The target is a four-helix bundle protein from Dyadobacter: MRLEDLQIYQMAMKLGEDVWQIISEWSYWDKEAFGKQLIRAADSIAANLAEGFGRYHLKDSLNFCYYSRGSLKETISWLTKACNRNLLSKEKFEELTQLCNTLSIKLNNYIKTLRVPNFTVNK

The starting binder is a nanobody of 115 residues: EVQLVESGGGLVQAGESLRLSCAASGSSGIIYAMGWYRQPPGKQREGVAAINIRDYTYYAESVKGRFAISKANAKNTVYLQMNSLRPEDTAVYYCKVWDDDGDYWGQGTQVTVSS

Here is the predicted structure of the unmutated complex.
């Protein structure tokens, strides 16, 4: 399995590109005050997945997946602020948050398979 | 939607071996892990072994050293080699798939180990 074949990586890369296209049209001031933080968070989702995928030890892979999940939450927060501040249309906001929500579900499903499964399940 | 086809169960004597297989089809995404659970008579379902997309393997303590999980690349098929079987291994064995959209279970296959 190659990193490039991992659907959550493909989705994270697409999210980063979508965010880049959006902020590229913003004013200099909006880019400096807001855009830099948004794109850093968005690109970190894929970057952390890549780092974890390159790690041999399961614990390291898990830690980077947790970092990726954190960056996803941060990205959602910045997108919400961008929409509230009229830097992002409601239509585009809904499109991007749908992608984020789908990615969040798939990322959590991936994370649970990197953990040691609880085979002594006492509910 | 993922469909699972299990095989390899049966009746064996203590000390013998069985090999279970489970083939998955119909995934529109990526299967992150495959594995086996079992339900002994009158007991709750418990984990046996799993293998994930990164080739990490997981075993219940009660089967370590006796059971081995493996997978066939590109076939979405998982195998459980069960060696040195004991009467307490008697259970319905279920295949489980962790797909990127959710979890799927097989119909179960009976393994009975007589003393």
């Amino acid at each position: 399995m190659r990193l490039e074949d991992l659907q959550i990586y493909q989705m994270a890369m697409k999210l980063g590109e979508d965010v880049w296209q959006i902020i590229s049209e913003w004013s200099y001031w909006d880019k400096e005050a807001f855009g830099k933080q948004l794109i850093r968070a968005a690109d970190s989702i894929a970057a952390n997945l890549a780092e974890g995928f390159g790690r041999y030890h399961l614990k390291d892979s898990l830690n980077f997946c947790y970092y990726s999940r954190g960056s996803l939450k941060e990205t959602i927060s910045w997108l919400t602020k961008a929409c509230n501040r009229n830097l992002l249309s409601k239509e585009k906001f809904e499109e991007l948050t749908q992608l984020c929500n789908t990615l969040s579900i798939k990322l959590n499903n991936y994370i649970k398979t990197l953990r040691v499964p609880n085979f002594t399940v006492n509910k | 939607e993922v469909q699972l086809v299990e095989s390899g169960g049966g009746l064996v004597q203590a000390g013998e071996s069985l090999r279970l297989s489970c083939a998955a089809s119909g995934s529109s995404g990526i299967i992150y892990a495959m594995g086996w659970y079992r339900q002994p008579p009158g007991k709750q379902r418990e984990g046996v072994a799993a293998i994930n997309i990164r080739d990490y393997t997981y075993y219940a303590e009660s089967v370590k050293g006796r059971f081995a999980i493996s997978k066939a690349n590109a076939k979405n098929t998982v195998y459980l080699q069960m060696n040195s079987l004991r009467p307490e291994d008697t259970a319905v064995y279920y295949c489980k798939v962790w797909d990127d959209d959710g979890d799927y279970w097989g119909q179960g296959t009976q393994v009975t180990v007589s003393s």

The site takes in the target's N-terminus, the stretch from G52 to S61, and the helix running through K106 to L114 with the tail beyond it. The binder's CDR1 lies mainly against that helix, CDR2 reaches the middle stretch and the tail, and CDR3 brings acidic residues to target K106 and K112. I number each chain sequentially, without an antibody scheme.

Every structure here, and every verdict on binding, comes from computation rather than measurement. Each variant is built on the best design so far, which I call the working design, and is compared with it.

We begin with R54→L in CDR2. The binder's arginine lies against target F53 and hydrogen-bonds to S61 and the backbone of F53 and R55. The variant is predicted to preserve affinity, and the working design stays as it is. Leucine touches target F53 and L114, and its backbone bonds to K123. Nonpolar contact may be making up for the lost hydrogen bonds.

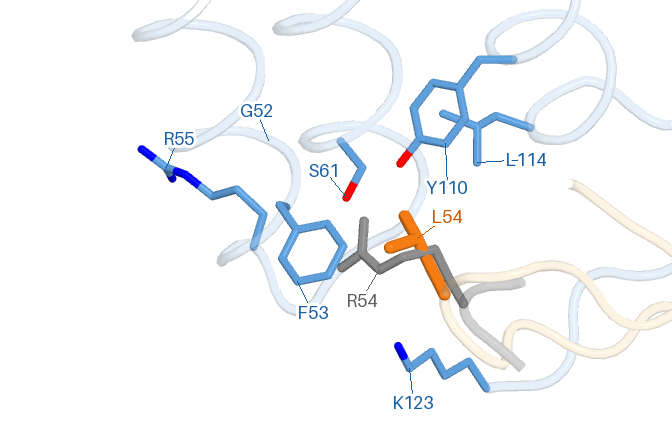
R54→L near target F53, R55, S61 and L114, with the old side chain gray, the new one orange and target residues blue. These views use one predicted model apiece and draw its polar contacts as dashes; the text goes by what most predictions agree on, which may be fewer bonds.

Now take N52→Q + Y58→F, both in CDR2. The asparagine bonds to the backbone of target T113. The tyrosine touches target L58, R115, V116, P117 and F119, and bonds to the backbone of T113 and L114. The predicted consequence for complex formation is a large gain, and both mutations enter the working design. Glutamine rests against T113 as well as bonding to it, while phenylalanine sits against target L58 and V116. Longer reach at one position and a plain hydrophobic ring at the other could both help, but we cannot divide the credit.

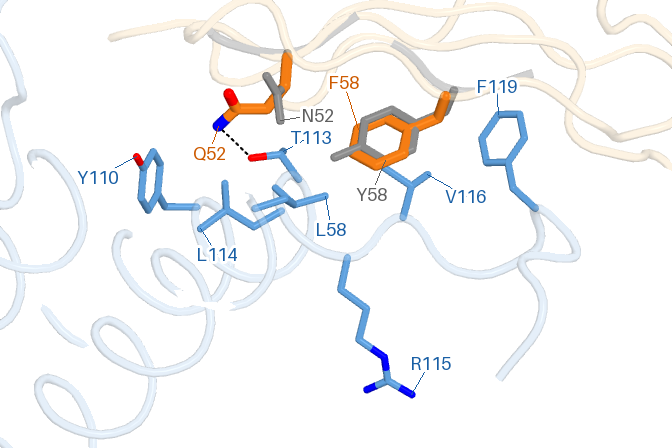
N52→Q + Y58→F, with target L58, T113, L114 and V116.

Consider R54→L + Y59→F. The arginine now also bonds to the backbone of target G52, while the tyrosine, also in CDR2, only grazes target F119. When we examine predicted binding, the result is parity, so neither mutation is kept. Leucine again meets target F53 and K123, and phenylalanine touches N122 and forms a backbone bond with T120. Binder D103 loses its salt bridge, so gains and losses may cancel.

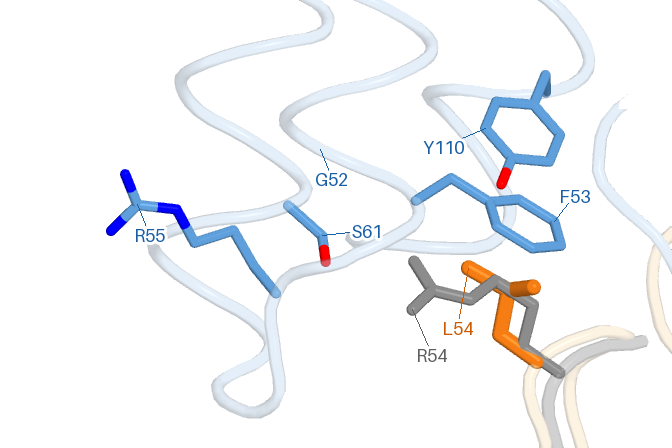
R54→L beside target G52, F53, R55 and S61.

Over in CDR1 we have Y32→A. This tyrosine lies across target N109, Y110 and T113. Compared with the working design, the variant is predicted to reduce affinity sharply. No reliable binding arrangement emerges, so I have no new contacts to describe. Presumably a methyl group cannot cover the helix surface that the ring covers.

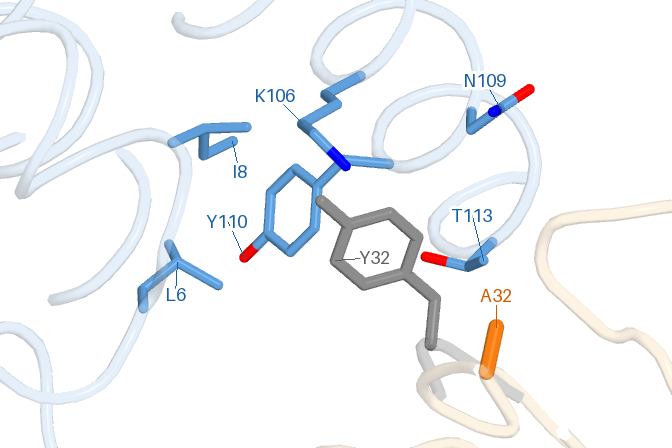
Y32→A with target N109, Y110 and T113.

R54→H replaces the arginine that bonds to target S61 and the backbone around F53. Once this mutation is made, the binder is expected to grip much more loosely. Histidine still touches target F53 and bonds to Y110, but the arginine's hydrogen bonds are gone. Leucine gives those up too, so I suspect an additional problem with fitting a rigid, polar ring here.

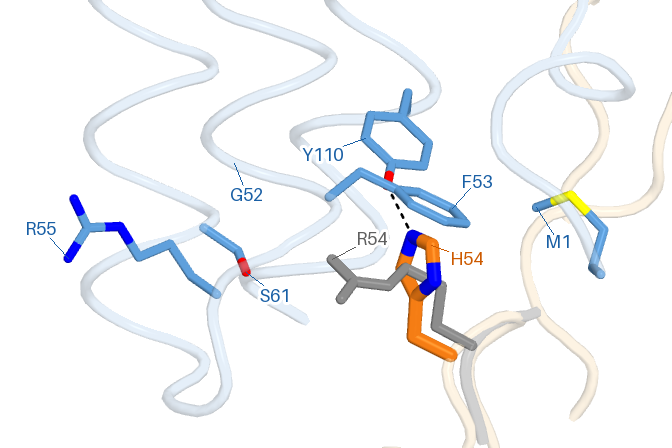
R54→H among target F53, R55, S61 and Y110.

A33→E changes a small CDR1 residue that sits against target T113. My read of the prediction is a large loss in affinity. The binder shifts position, the glutamate just brushes target P117, and binder Q52 loses its bond to T113. There is probably too little room here for a long, charged side chain.

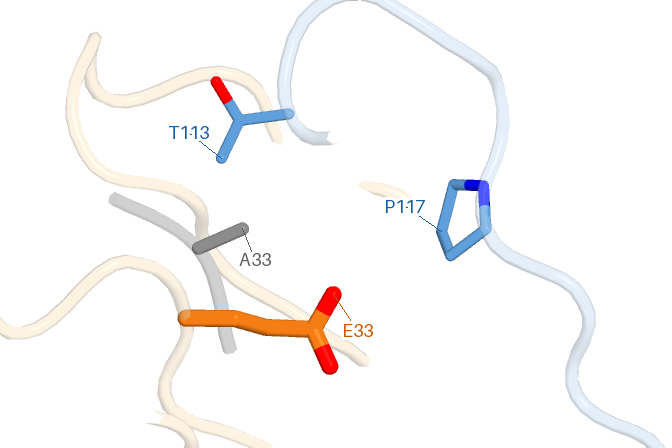
A33→E with target T113 and P117.

Y32→W + D103→W changes the tyrosine on target N109, Y110 and T113, along with the CDR3 aspartate that forms a salt bridge with K112. The model marks this variant as strongly affinity-lowering. The binder moves, carrying W32 to target R115, V116 and P117, while W103 finds no lasting partner. Extra bulk and the missing charge are both plausible causes.

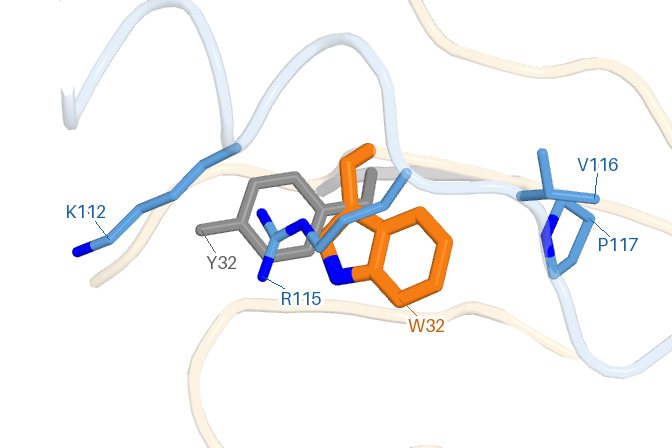
Y32→W near target R115, V116 and P117, with the old binder laid onto the new pose.

In A33→L + R54→T, the alanine starts against target T113, and the arginine has its bonds around target F53 and S61. For complex formation, the predicted consequence is a loss. Leucine keeps contact with T113 and threonine with F53, but the arginine's bonds disappear and binder Y32 leaves target N109. Crowding at 33 or short reach at 54 could be responsible.

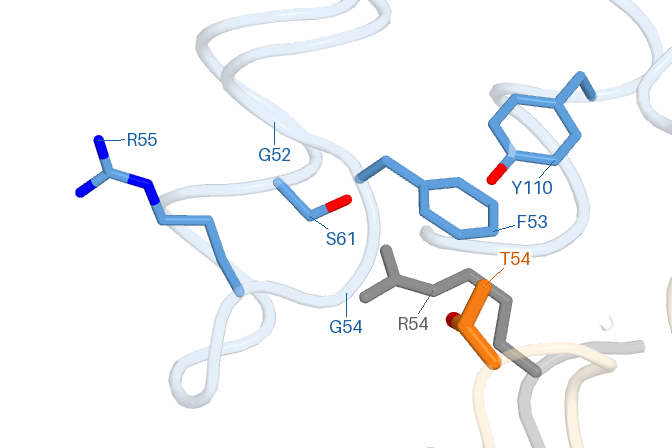
R54→T beside target F53, R55 and S61.

Y32→R puts a long, positive side chain where the ring meets target N109, Y110 and T113. Here, computed binding falls far below that of the working design. The model cannot place this binder with confidence. Arginine may be a poor substitute for the ring's broad face, and the nearby target lysines could repel it.

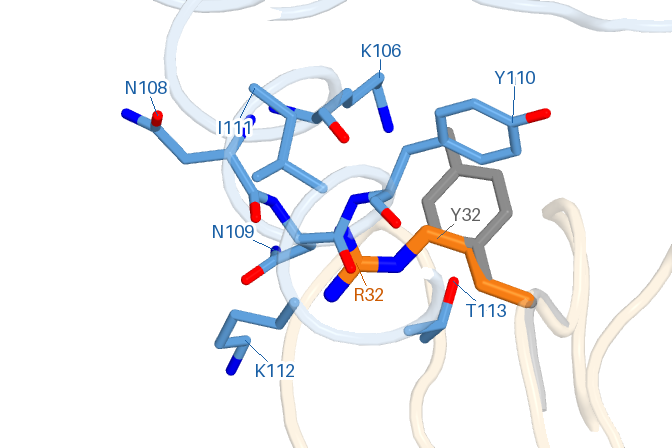
Y32→R laid onto the earlier design's pose, with target K106, N109, Y110 and T113.

D100→E lengthens a CDR3 side chain by one carbon. The aspartate touches target K106, forms a salt bridge with it, and bonds to N109 through its own backbone. The mutation is predicted to enhance affinity, and it joins the working design. Glutamate keeps all of those interactions and also reaches target Q7. The extra length seems to add contact while leaving the charge pair intact.

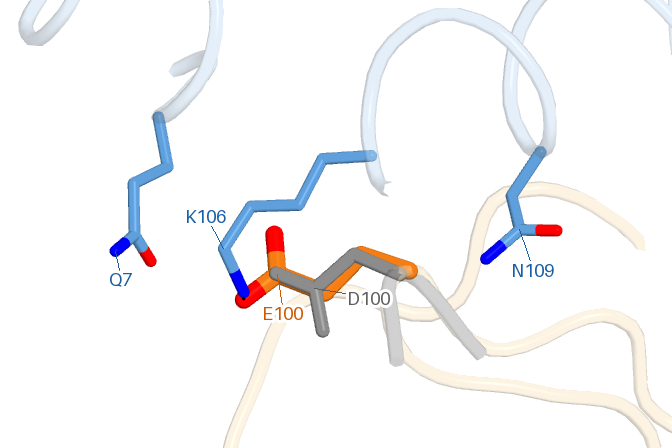
D100→E with target Q7, K106 and N109.

Y32→R + R54→P alters both the tyrosine on the target's N109, Y110 and T113 and the arginine beside its F53 and S61. With these in place, the predicted grip is far looser. Again there is no dependable model of the complex. Proline might distort CDR2, but Y32→R alone gives a similar result, so we learn little about the proline.

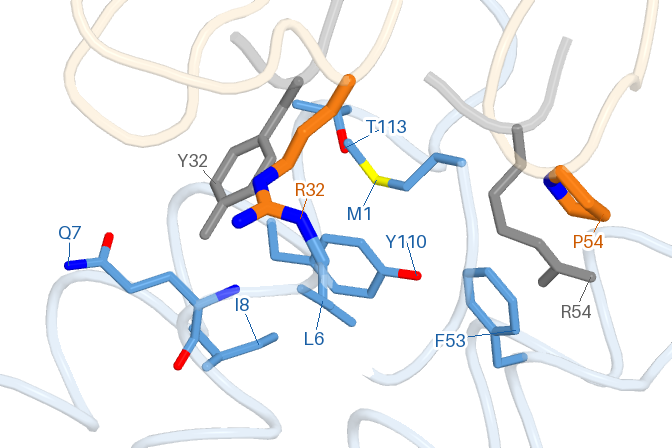
Y32→R + R54→P with target F53, Y110 and T113.

Y32→M offers a flexible, nonpolar chain in place of the ring against target N109, Y110 and T113. I read this prediction as a loss in affinity. Methionine touches the same residues, yet the salt bridges from binder E100 to target K106 and binder D103 to target K112 vanish. The tyrosine may therefore help to position CDR3 as well as covering the helix.

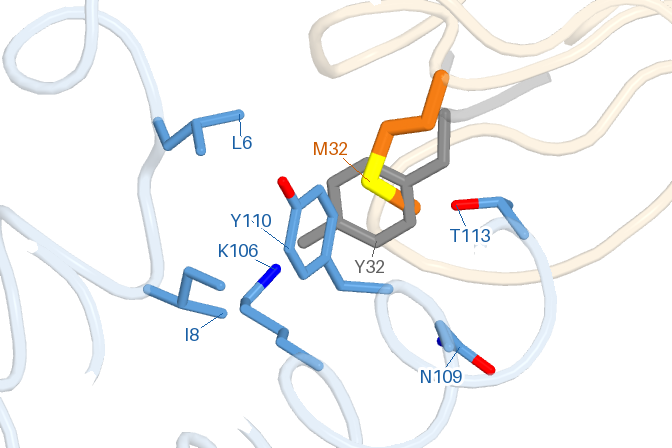
Y32→M with target K106, N109, Y110 and T113.

Back in CDR2, take Y56→L. The binder's tyrosine touches target H57, L58 and L114, and bonds to S61 and the backbone of the target's own Y56. This variant comes out of the computation as affinity-lowering. Leucine makes only glancing contact with target L58. It probably lacks both the reach of the ring and the hydroxyl for hydrogen bonding.

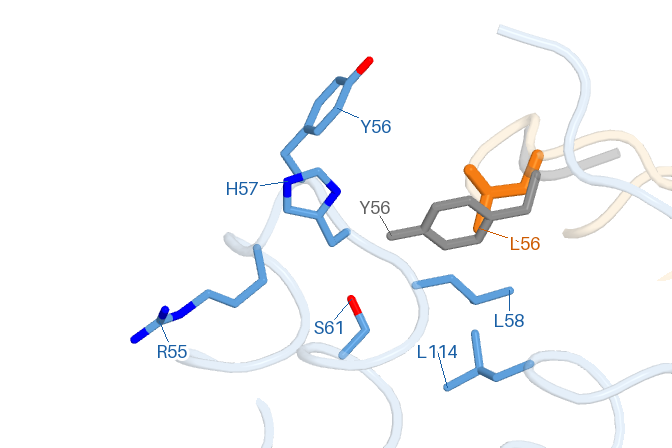
Y56→L among target Y56, H57, L58, S61 and L114.

Q52→W + Y59→W brings more bulk into CDR2. The glutamine bonds to target T113 and touches T113 and L114, while the tyrosine has no steady partner. The expected effect on complex formation is a loss. W52 bonds to the backbone of target T113 and R115 and touches T113 and P117, whereas W59 hardly reaches F119. Binder A33 and Y56 each lose contact with the helix, suggesting that the added bulk displaces useful neighbours.

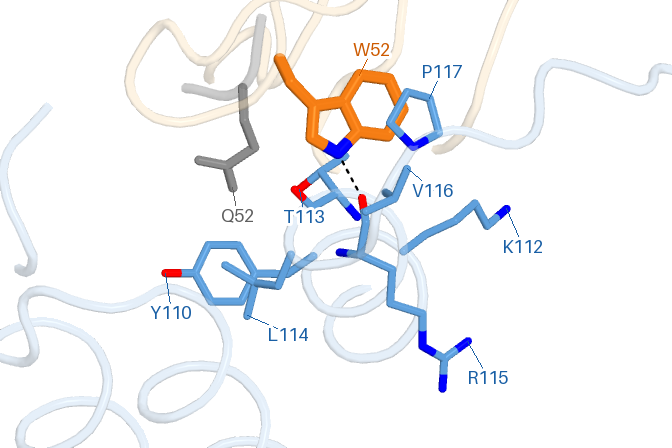
Q52→W with target T113, L114, R115 and P117.

I53→E puts a charge on the CDR2 residue that rests against target M1. Looking at modelled binding, we find a large loss. Glutamate still touches M1 and gains a bond to target Y110, while binder R54 and Y56 each give up an interaction. Those changes hardly explain the size of the drop, but partly burying an unpaired charge might.

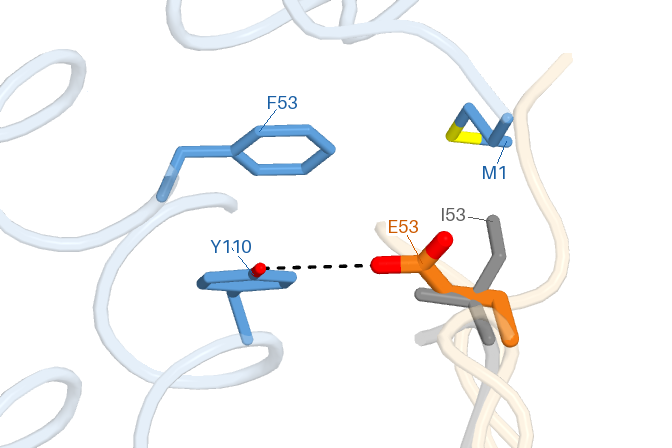
I53→E with target M1, F53 and Y110.

R54→Y exchanges the arginine, with its bonds to target S61 and the backbone of G52, F53 and R55, for an aromatic residue. Against the working design, it is predicted to cut affinity steeply. Tyrosine touches target F53 and L114 and bonds to Y110, and binder E100 loses its salt bridge with K106. As with histidine, a ring bonded to Y110 seems a poor replacement, although flexible leucine is tolerated.

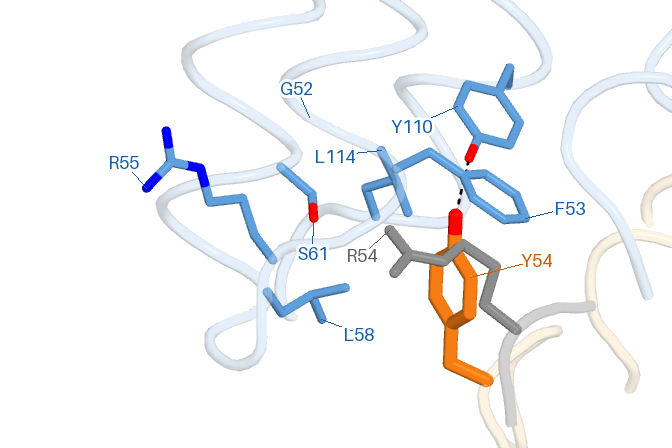
R54→Y with target F53, S61, Y110 and L114.

I53→L + D101→Y changes the isoleucine against target M1 and a CDR3 aspartate paired with target K106. Once both are made, the binder is predicted to hold on more loosely. Leucine keeps M1, and tyrosine lies against K106 with no charge to offer it. The lost salt bridge is the likelier cause, though neither mutation is tested alone.

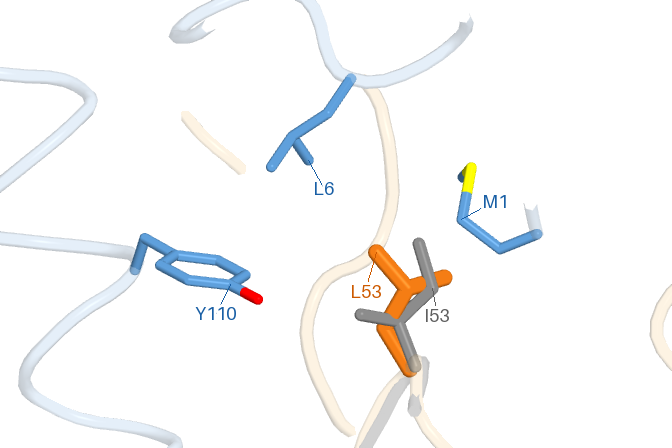
I53→L with target M1, L6 and Y110.

Y32→L + F58→Y replaces the tyrosine on target N109, Y110 and T113, and returns a hydroxyl to the ring against target L58, V116 and P117. My reading of the model is a loss in affinity. Leucine no longer reaches N109, the new tyrosine trades target L58 for F119, and binder E100 lets go of K106. That broken salt bridge echoes Y32→M, but either mutation could contribute.

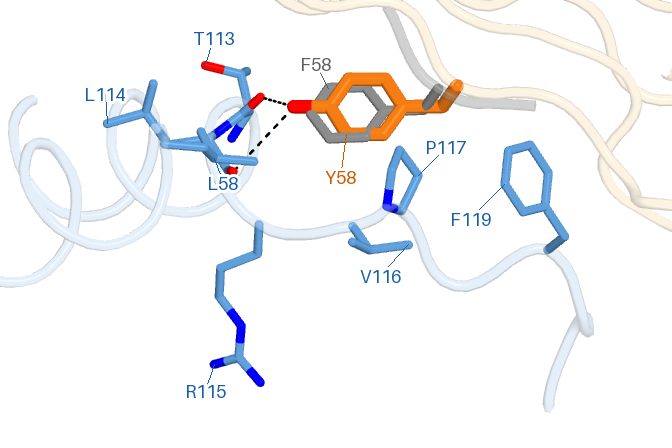
F58→Y with target L58, V116, P117 and F119.

W98→E + D101→S acts on CDR3, where the tryptophan lies against target K112 and T113 and the aspartate pairs with K106. The prediction classes this variant as strongly affinity-lowering. Glutamate forms a salt bridge with K112 and serine bonds to K106, but binder A33 and Q52 lose interactions with T113. The new polar contacts apparently cannot repay the combined loss of the large ring and the original charge pair.

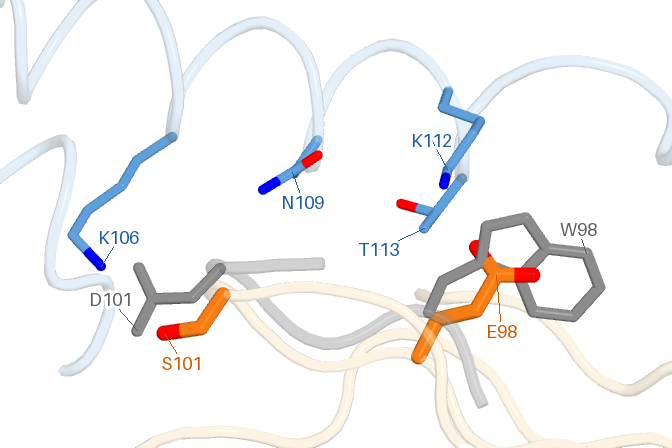
W98→E + D101→S with target K106, K112 and T113.

The best design overall therefore carries N52→Q + Y58→F + D100→E. It is predicted to bind far better than the starting nanobody, and its interface is modelled with confidence.

Here is its sequence: EVQLVESGGGLVQAGESLRLSCAASGSSGIIYAMGWYRQPPGKQREGVAAIQIRDYTFYAESVKGRFAISKANAKNTVYLQMNSLRPEDTAVYYCKVWDEDGDYWGQGTQVTVSS

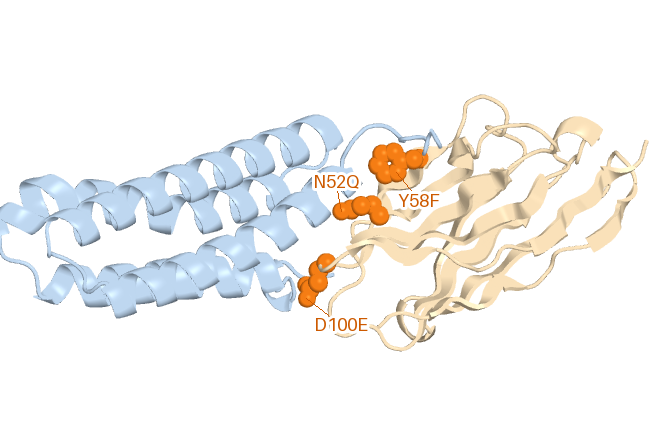
The final complex, with the target pale blue, the binder pale orange and the side chains that differ from the start as orange spheres.

So what does this target want? Against its helix at N109, Y110 and T113, the predictions favor tyrosine at binder position 32, since every variant replacing it fares worse. They favor a small alanine beside it at 33, and the design keeps a broad tryptophan at 98 over target K112 and T113.

In CDR2, they favor glutamine at 52 together with phenylalanine at 58, a nonpolar residue at 53 against target M1, and tyrosine at 56 for both packing and hydrogen bonding. Position 54 accepts arginine or leucine beside target F53. In CDR3, they favor acids facing the target's lysines, with the longer glutamate at 100, although the evidence for aspartate at 101 and 103 comes only from paired mutations.

The predictions argue against negative charge at 33 or 53, positive charge at 32, and histidine or tyrosine at 54. They also warn against judging a side chain by its own new contacts, because several variants that gain a hydrogen bond lose interactions elsewhere and are predicted to bind more weakly.